Reading an antibody interface on thioredoxin

The binder covers a largely acidic surface of thioredoxin, where loops, helices and strands present carboxylates among aromatic and aliphatic side chains.

Target sequence, possibly a single domain: MKFEQPDDIQLDGLAERLDGLEETWGNALEKNLIEMNLDPNLKHSVIFIDNLETRVFCCEECDHWRRVEIRVYNEIADRKMCEDCDENY

Starting antibody Fv: VH: QVQLVQSGAEVRKPGASVTVSCKTSGYTFTEHNMVWVRQAPGQGLEWMGVINPELGLSYFAQKFKGRVTLTRDTSTSTVFMELSSLRSDDTAIYYCARVGRLEAGGYTSRALDFWGQGTLVTVSS VL: DIVMTQSPLSLPVTPGEAASISCRSSQSLVGKFDLSILDWYLQKPGQSPQLLIYLASYRYTGVPHRFSGSGSGTEFTLKISRVEAEDVGVYYCMQSKHPGTFGQGTKVEIK

Predicted starting complex, target first:
Amino acid sequence: MKFEQPDDIQLDGLAERLDGLEETWGNALEKNLIEMNLDPNLKHSVIFIDNLETRVFCCEECDHWRRVEIRVYNEIADRKMCEDCDENY
Amino acid sequence: QVQLVQSGAEVRKPGASVTVSCKTSGYTFTEHNMVWVRQAPGQGLEWMGVINPELGLSYFAQKFKGRVTLTRDTSTSTVFMELSSLRSDDTAIYYCARVGRLEAGGYTSRALDFWGQGTLVTVSS
Amino acid sequence: DIVMTQSPLSLPVTPGEAASISCRSSQSLVGKFDLSILDWYLQKPGQSPQLLIYLASYRYTGVPHRFSGSGSGTEFTLKISRVEAEDVGVYYCMQSKHPGTFGQGTKVEIK
């Protein structure tokens, strides 16, 4: 199943909406995709997720959306997390 | 076939230290973190700490900080757990358990997929 | 630390009967992809624990299909559709963020 992919302007806008959210991964994506008139099924698209994750990611420690500029890989936890969570290690 | 083989039972007096080894085989030692879990007689499981065997970095539950040391020897694919300042309530079976890389829906789980046989440590006066 | 609470703590069953074990966490375990980071283990008498279920509902390799996990967020259930004698032991839920924490265990035994 192929999904029409957002362009860079749409991805940047979506990233701005997501940054800092504490909603569940699915609710955050569906709500904001719908509000931007994008297909909410994009959350299942590997291409979409890869493109979005050049801008924002969901921290695997606190489960909040953060900018990729503060993303680190924690070798003890064996997961990607934000710098704020990494400081607790 | 992944195997975690632990060293034999130990008896210690209060105030002493003990070291339990966990020798691994059947996988690339540095690709999986190792967790230590203990179980006092008739009690449940208690998570103690984790080591990254490539870098030797460790993280411990607050209860064990300052008394537990985790180390490894990459040449023998072995992890070591040392518990110091032993008390009688440290009497337990100690397990090493491998952190898995189990895929589900694009996410990789860190569930404990292989466990050692356990090592009884008895602390008595 | 995330507190994991199991119920019941003791569960006597008749062979062929269904069994249900509950696990509750003190905070949400929902993460990326809406997956809940909750695992189930079985410790048979005299044995090491063994993994049954990971990410709340995924059956580990070789685990019989009579075992199923469900739930999300803070409430989780392990079900055994028809208990067999080999299923006797203590069942633990665990969350694997650091520090990892286990539930108290549920002892399943044949009555």

All structures are computed, as is every verdict on whether binding rises or falls; nothing is measured. Binder residues carry HC (heavy chain) or LC (light chain), and unprefixed residues are the target's. Numbering runs sequentially along each chain. Each design is made from, and compared with, the best so far, called the parent.

What follows from replacing LC lysine 32 with arginine and LC aspartate 34 with glutamate?

Prediction: Affinity is lower, with no reliable pose. In the parent's CDR-L1, LC Lys32 lies against Trp25 and forms a salt bridge with Glu53, while LC Asp34 hydrogen-bonds to the Gly26 backbone. Both replacements preserve charge, so reach or shape may be at fault.

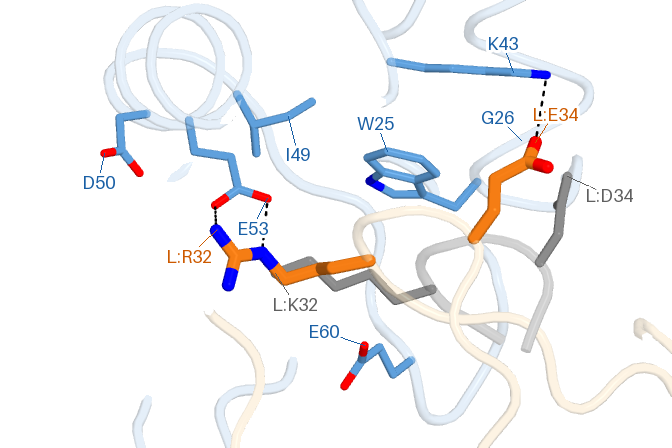
LC lysine 32 to arginine and LC aspartate 34 to glutamate near target Trp25, Gly26 and Glu53, with old side chains gray, new ones orange and target residues blue. These views use one predicted model apiece and draw its polar contacts as dashes; some don't hold up in repeat predictions, and the text doesn't count them.

How does a design with HC leucine 57 to tyrosine and LC phenylalanine 33 to methionine fare?

Prediction: Affinity is much lower, and the complex is uncertain. HC Leu57 in CDR-H2 rests on Ile76, and LC Phe33 on Trp25 and Ile49. Adding a ring at one hydrophobic contact and removing one at the other could spoil either fit.

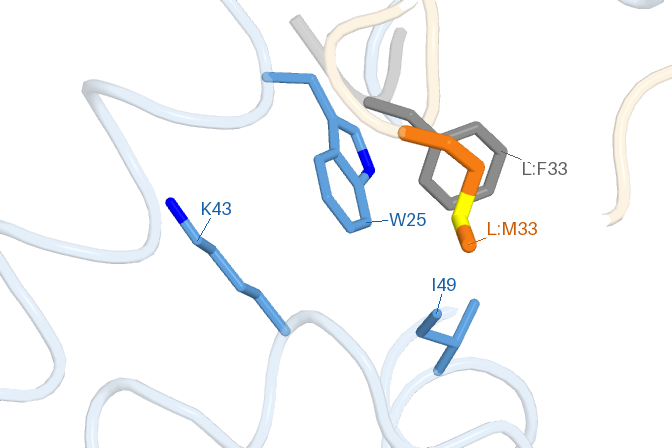
LC phenylalanine 33 to methionine beside target Trp25, Lys43 and Ile49.

What if HC asparagine 33 and HC valine 50 both become tyrosine?

Prediction: The design has far lower affinity and no dependable placement. HC Asn33 in CDR-H1 hydrogen-bonds to the backbone of Glu75 and Ile76, and HC Val50 just grazes Ile76. Two large rings probably crowd this loop.

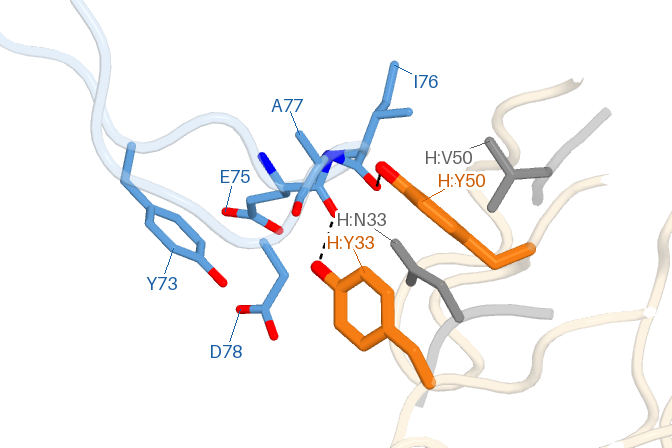
HC asparagine 33 and HC valine 50 to tyrosine near target Glu75 and Ile76.

What comes of LC glycine 31 to alanine with LC aspartate 34 to glutamate?

Prediction: Affinity is much lower, leaving the pose unresolved. LC Gly31 only brushes Trp25 and Asp63 in the parent. The glutamate has now featured in two weaker designs and may misplace the bond to Gly26, though it is never tested alone.

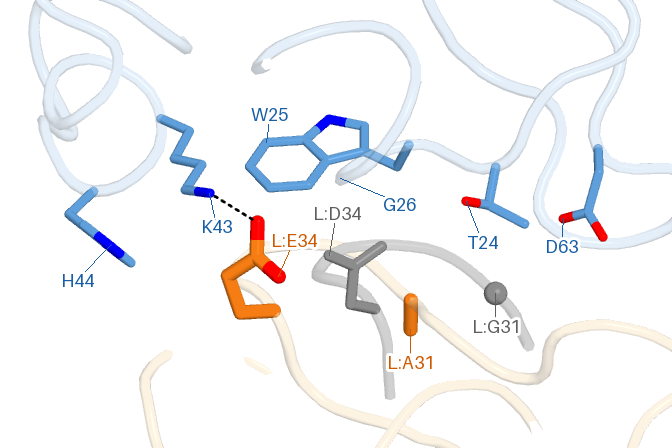
LC glycine 31 to alanine and LC aspartate 34 to glutamate near target Trp25, Gly26 and Asp63.

What happens when LC glycine 31 and LC leucine 35 both become lysine?

Prediction: Affinity is higher, and this design becomes the parent. Where glycine offered little, LC Lys31 lies along Glu60, hydrogen-bonds to its backbone and forms a salt bridge with Asp63. LC Lys97 loses its own bridge to Asp63, while HC Tyr107 gains a hydrogen bond to Glu60. LC position 35 has no lasting contact before or after. A long cation suits this acidic patch, making LC Lys31 the likelier contributor, though the replacements are not separated.

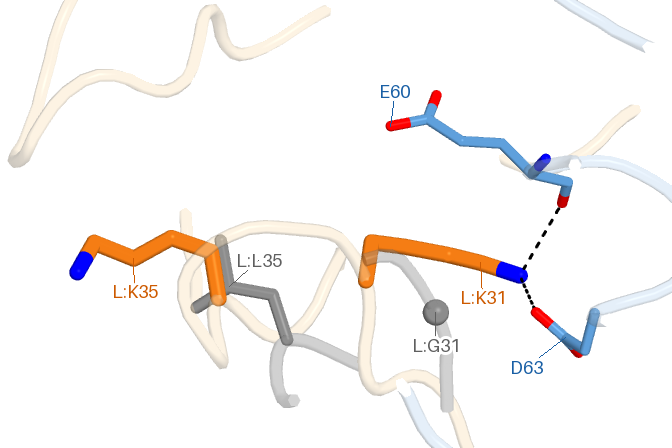
LC glycine 31 and LC leucine 35 to lysine, with target Glu60 and Asp63.

Where do HC leucine 57 to glycine and LC serine 28 to glycine leave binding?

Prediction: Affinity is far lower, without a trustworthy pose. Glycine removes the side chain that covers Ile76, whereas LC Ser28 hardly reaches Thr24. Both loops may also become more flexible.

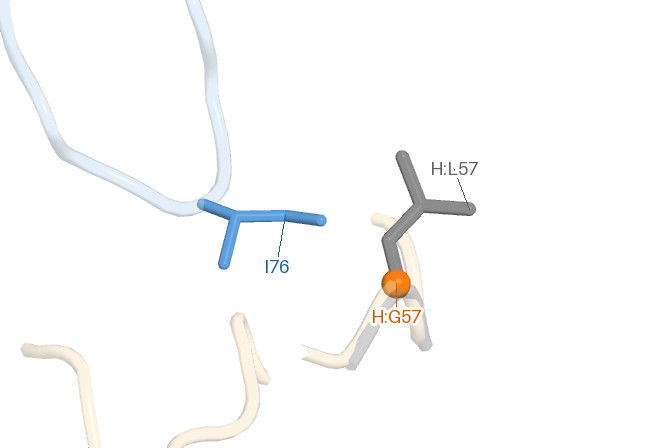
HC leucine 57 to glycine, overlaid on the parent's pose beside target Ile76.

What is the effect of HC leucine 57 to methionine with LC phenylalanine 33 to asparagine?

Prediction: Affinity is lower. HC Met57 still packs against Ile76, but LC Asn33 only skims Trp25 and Ile49. The lost aromatic packing is a plausible cause, since a small polar amide covers these hydrophobic side chains poorly.

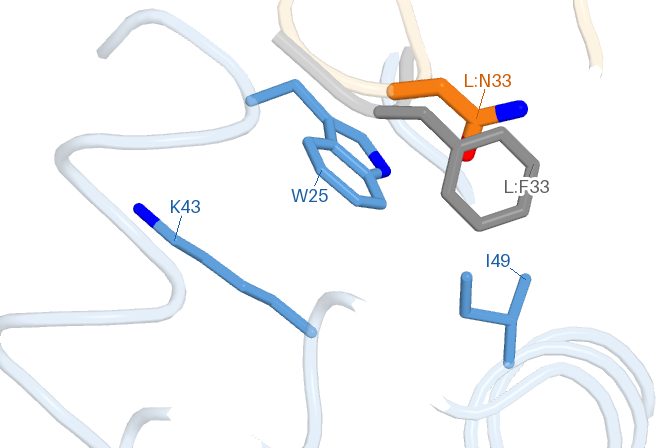
LC phenylalanine 33 to asparagine beside target Trp25, Lys43 and Ile49.

How does the pairing of HC tyrosine 107 to arginine and LC valine 30 to tryptophan turn out?

Prediction: Much lower affinity results, with no clear binding mode. HC Tyr107 in CDR-H3 both packs against and hydrogen-bonds to Glu60, and LC Val30 sits on Thr24. Arginine complements the charge but gives up the ring, and tryptophan may be too bulky.

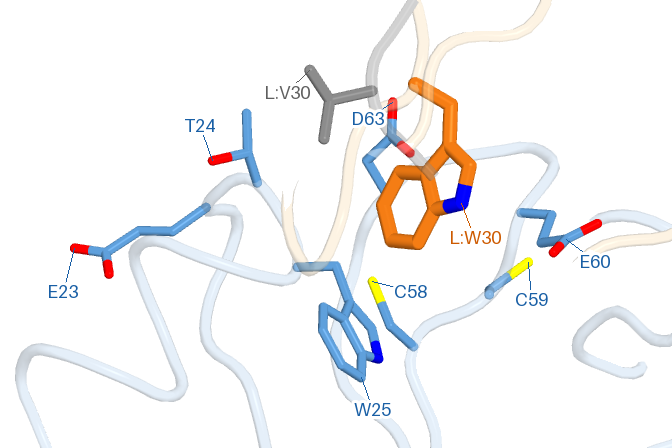
LC valine 30 to tryptophan, overlaid on the parent's pose near target Thr24, Trp25 and Glu60.

What do HC asparagine 52 to valine and LC lysine 31 to arginine do?

Prediction: Affinity is far lower, and the binder's position is uncertain. Valine's side chain cannot make the hydrogen bond from HC Asn52 to the Glu75 backbone. Arginine stays positive but may not reproduce the fit of LC Lys31 against Glu60 and Asp63.

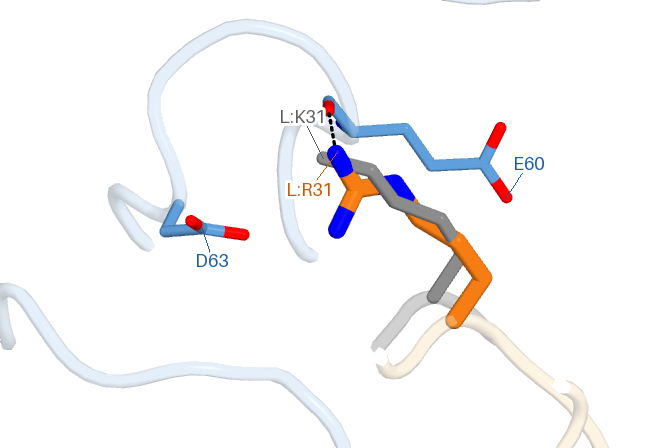
LC lysine 31 to arginine with target Glu60 and Asp63.

What about HC tyrosine 59 to tryptophan together with LC isoleucine 37 to tyrosine?

Prediction: The pair gives much lower affinity and no settled complex. HC Tyr59 lies against Ile76 and Tyr89, while LC Ile37 scarcely meets Arg79. Either larger side chain could obstruct the fit.

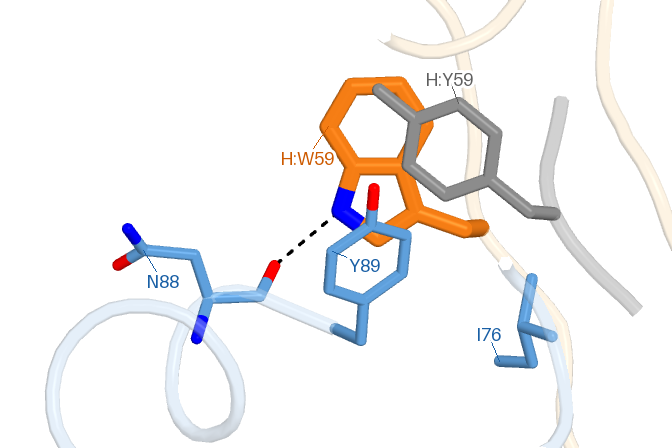
HC tyrosine 59 to tryptophan near target Ile76, Asn88 and Tyr89.

How does binding respond to LC lysine 32 to histidine and LC lysine 97 to arginine?

Prediction: Affinity is lower. LC His32 keeps the Trp25 contact, packs against Glu60 and hydrogen-bonds to the Cys58 backbone, but the Glu53 salt bridge is gone. In CDR-L3, LC Arg97 keeps lysine's bond to the Glu61 backbone without its packing. The new contacts of a mostly neutral histidine apparently do not repay these losses.

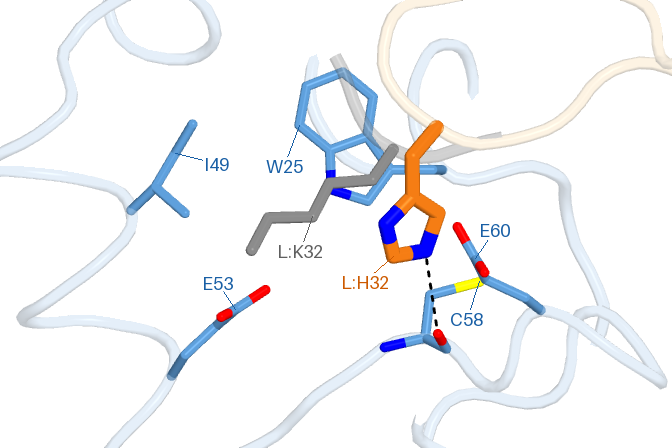
LC lysine 32 to histidine among target Trp25, Glu53, Cys58 and Glu60.

What results from HC tyrosine 59 to phenylalanine with LC serine 28 to tyrosine?

Prediction: Affinity is much lower, with no credible pose. Phenylalanine retains the ring that meets Ile76 and Tyr89, and the parent shows no hydrogen bond from the missing hydroxyl. LC Ser28 is marginal to the interface, so the contacts leave this loss unexplained.

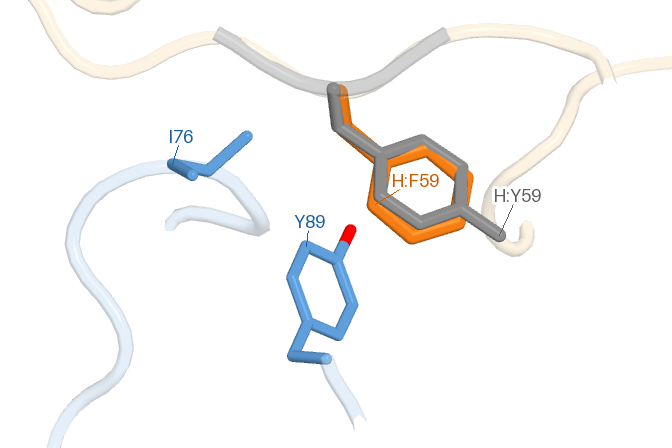
HC tyrosine 59 to phenylalanine, overlaid on the parent's pose with target Ile76 and Tyr89.

And HC tyrosine 59 to tryptophan with LC serine 28 to histidine?

Prediction: Here too affinity is far lower and the placement unreliable. Tryptophan fares badly with a second partner, suggesting a poor match to Ile76 and Tyr89, but the histidine near Thr24 could also contribute.

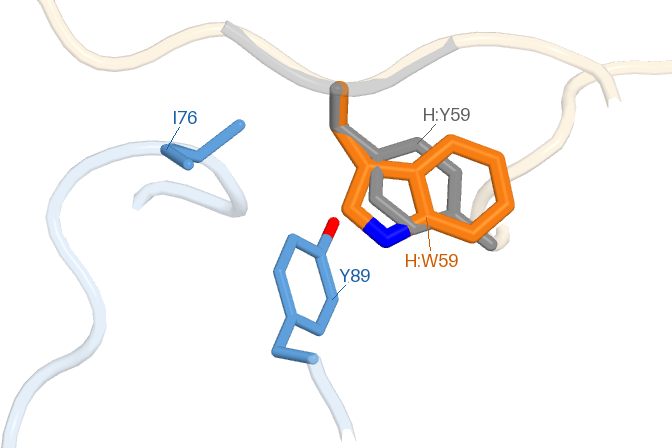
HC tyrosine 59 to tryptophan, overlaid on the parent's pose with target Ile76 and Tyr89.

What follows from HC leucine 55 to isoleucine and LC serine 28 to tyrosine?

Prediction: Affinity is much lower, and no firm pose emerges. HC Leu55 rests against Glu75, and branching nearer the backbone could disturb that packing. However, every design altering LC Ser28 also fares badly, so this serine may matter more than its faint contact suggests.

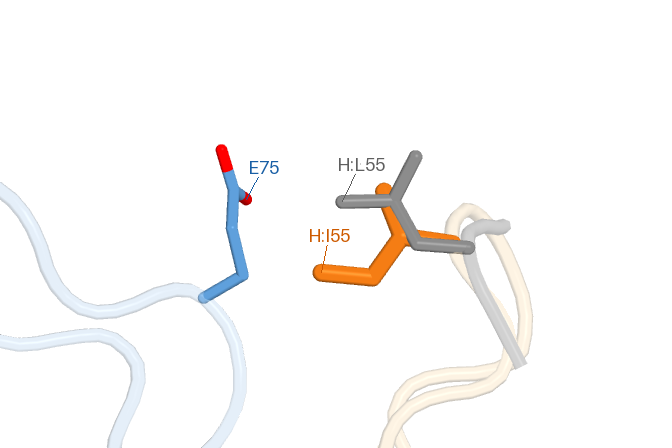
HC leucine 55 to isoleucine, overlaid on the parent's pose beside target Glu75.

What if HC tyrosine 107 becomes isoleucine and LC serine 96 becomes alanine?

Prediction: The design shows lower affinity. HC Ile107 makes no lasting contact, giving up tyrosine's packing and hydrogen bond at Glu60. LC Ala96 gains a backbone hydrogen bond to Arg79 that the parent's serine lacks, which seems too little to compensate.

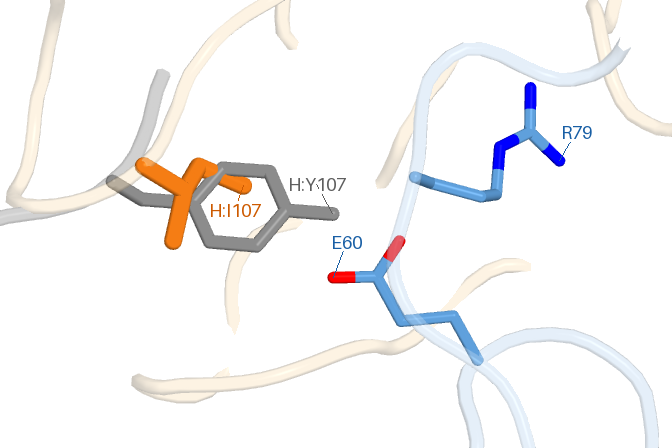
HC tyrosine 107 to isoleucine with target Glu60 and Arg79.

How do HC valine 99 to isoleucine and HC glycine 105 to glutamate affect binding?

Prediction: Affinity is much higher, making this the new parent. Neither CDR-H3 position holds a steady contact before or after. Elsewhere, backbone hydrogen bonds form from HC Thr108 to Arg79 and from LC Lys32 to Glu60. HC Arg110 trades its salt bridge and hydrogen bond at Asp78 for a bridge to Glu61, and LC His98 loses its hydrogen bond to Tyr89. The replacements may reshape or stiffen the loop, but neither can be credited alone.

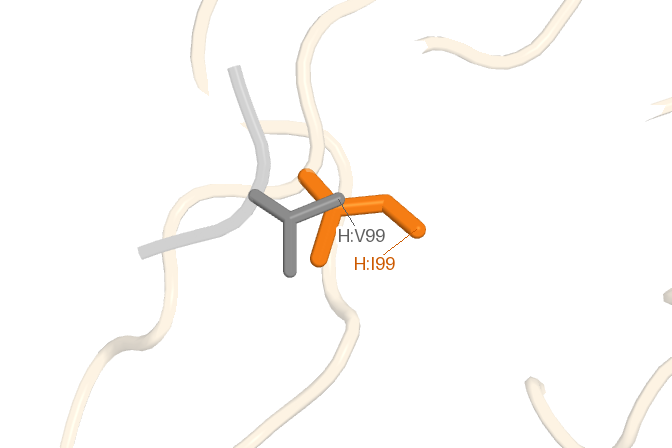
HC valine 99 to isoleucine, with no target residue near enough to draw.

What comes of HC asparagine 52 to tyrosine with LC phenylalanine 33 to valine?

Prediction: Affinity is far lower, with the complex poorly defined. Tyrosine displaces the compact amide that packs against Glu75 and bonds to its backbone, while valine offers Trp25 and Ile49 less surface. Either could account for the loss.

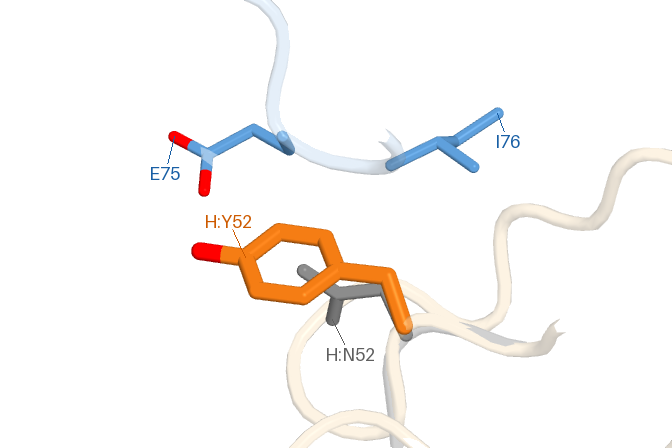
HC asparagine 52 to tyrosine, overlaid on the parent's pose with target Glu75 and Ile76.

The best design carries LC glycine 31 and LC leucine 35 to lysine, HC valine 99 to isoleucine and HC glycine 105 to glutamate. Its interface is confidently modelled, and its predicted affinity is much higher than the starting antibody's.

Its sequence: VH: QVQLVQSGAEVRKPGASVTVSCKTSGYTFTEHNMVWVRQAPGQGLEWMGVINPELGLSYFAQKFKGRVTLTRDTSTSTVFMELSSLRSDDTAIYYCARIGRLEAEGYTSRALDFWGQGTLVTVSS VL: DIVMTQSPLSLPVTPGEAASISCRSSQSLVKKFDKSILDWYLQKPGQSPQLLIYLASYRYTGVPHRFSGSGSGTEFTLKISRVEAEDVGVYYCMQSKHPGTFGQGTKVEIK

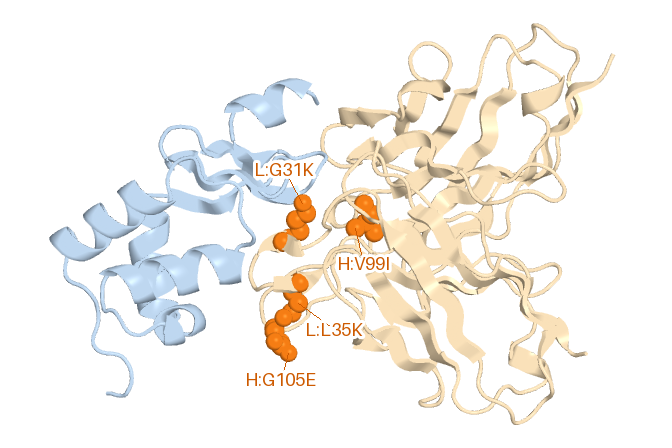
The whole final complex, with the target pale blue, the binder pale orange and side chains that differ from the start as orange spheres.

The predictions favor lysines at LC 31 and LC 32 for Asp63 and Glu53, arginines at HC 101 and HC 110 for Asp78 and Glu61, and HC Tyr107 against Glu60. Exposed target backbone suits short polar side chains: HC Asn33 and HC Asn52 at the Glu75 loop, and LC Asp34 at Gly26. Hydrophobic cover comes from LC Phe33 on Trp25 and Ile49, and from HC Leu57, HC Tyr59 and LC His98 around Ile76 and Tyr89. CDR-H3 positions without direct contact are also worth varying. Because every replacement comes paired, the cautions are tentative: avoid adding large rings at close contacts, stripping hydrophobic packing, or assuming that a side chain of the same charge will fit.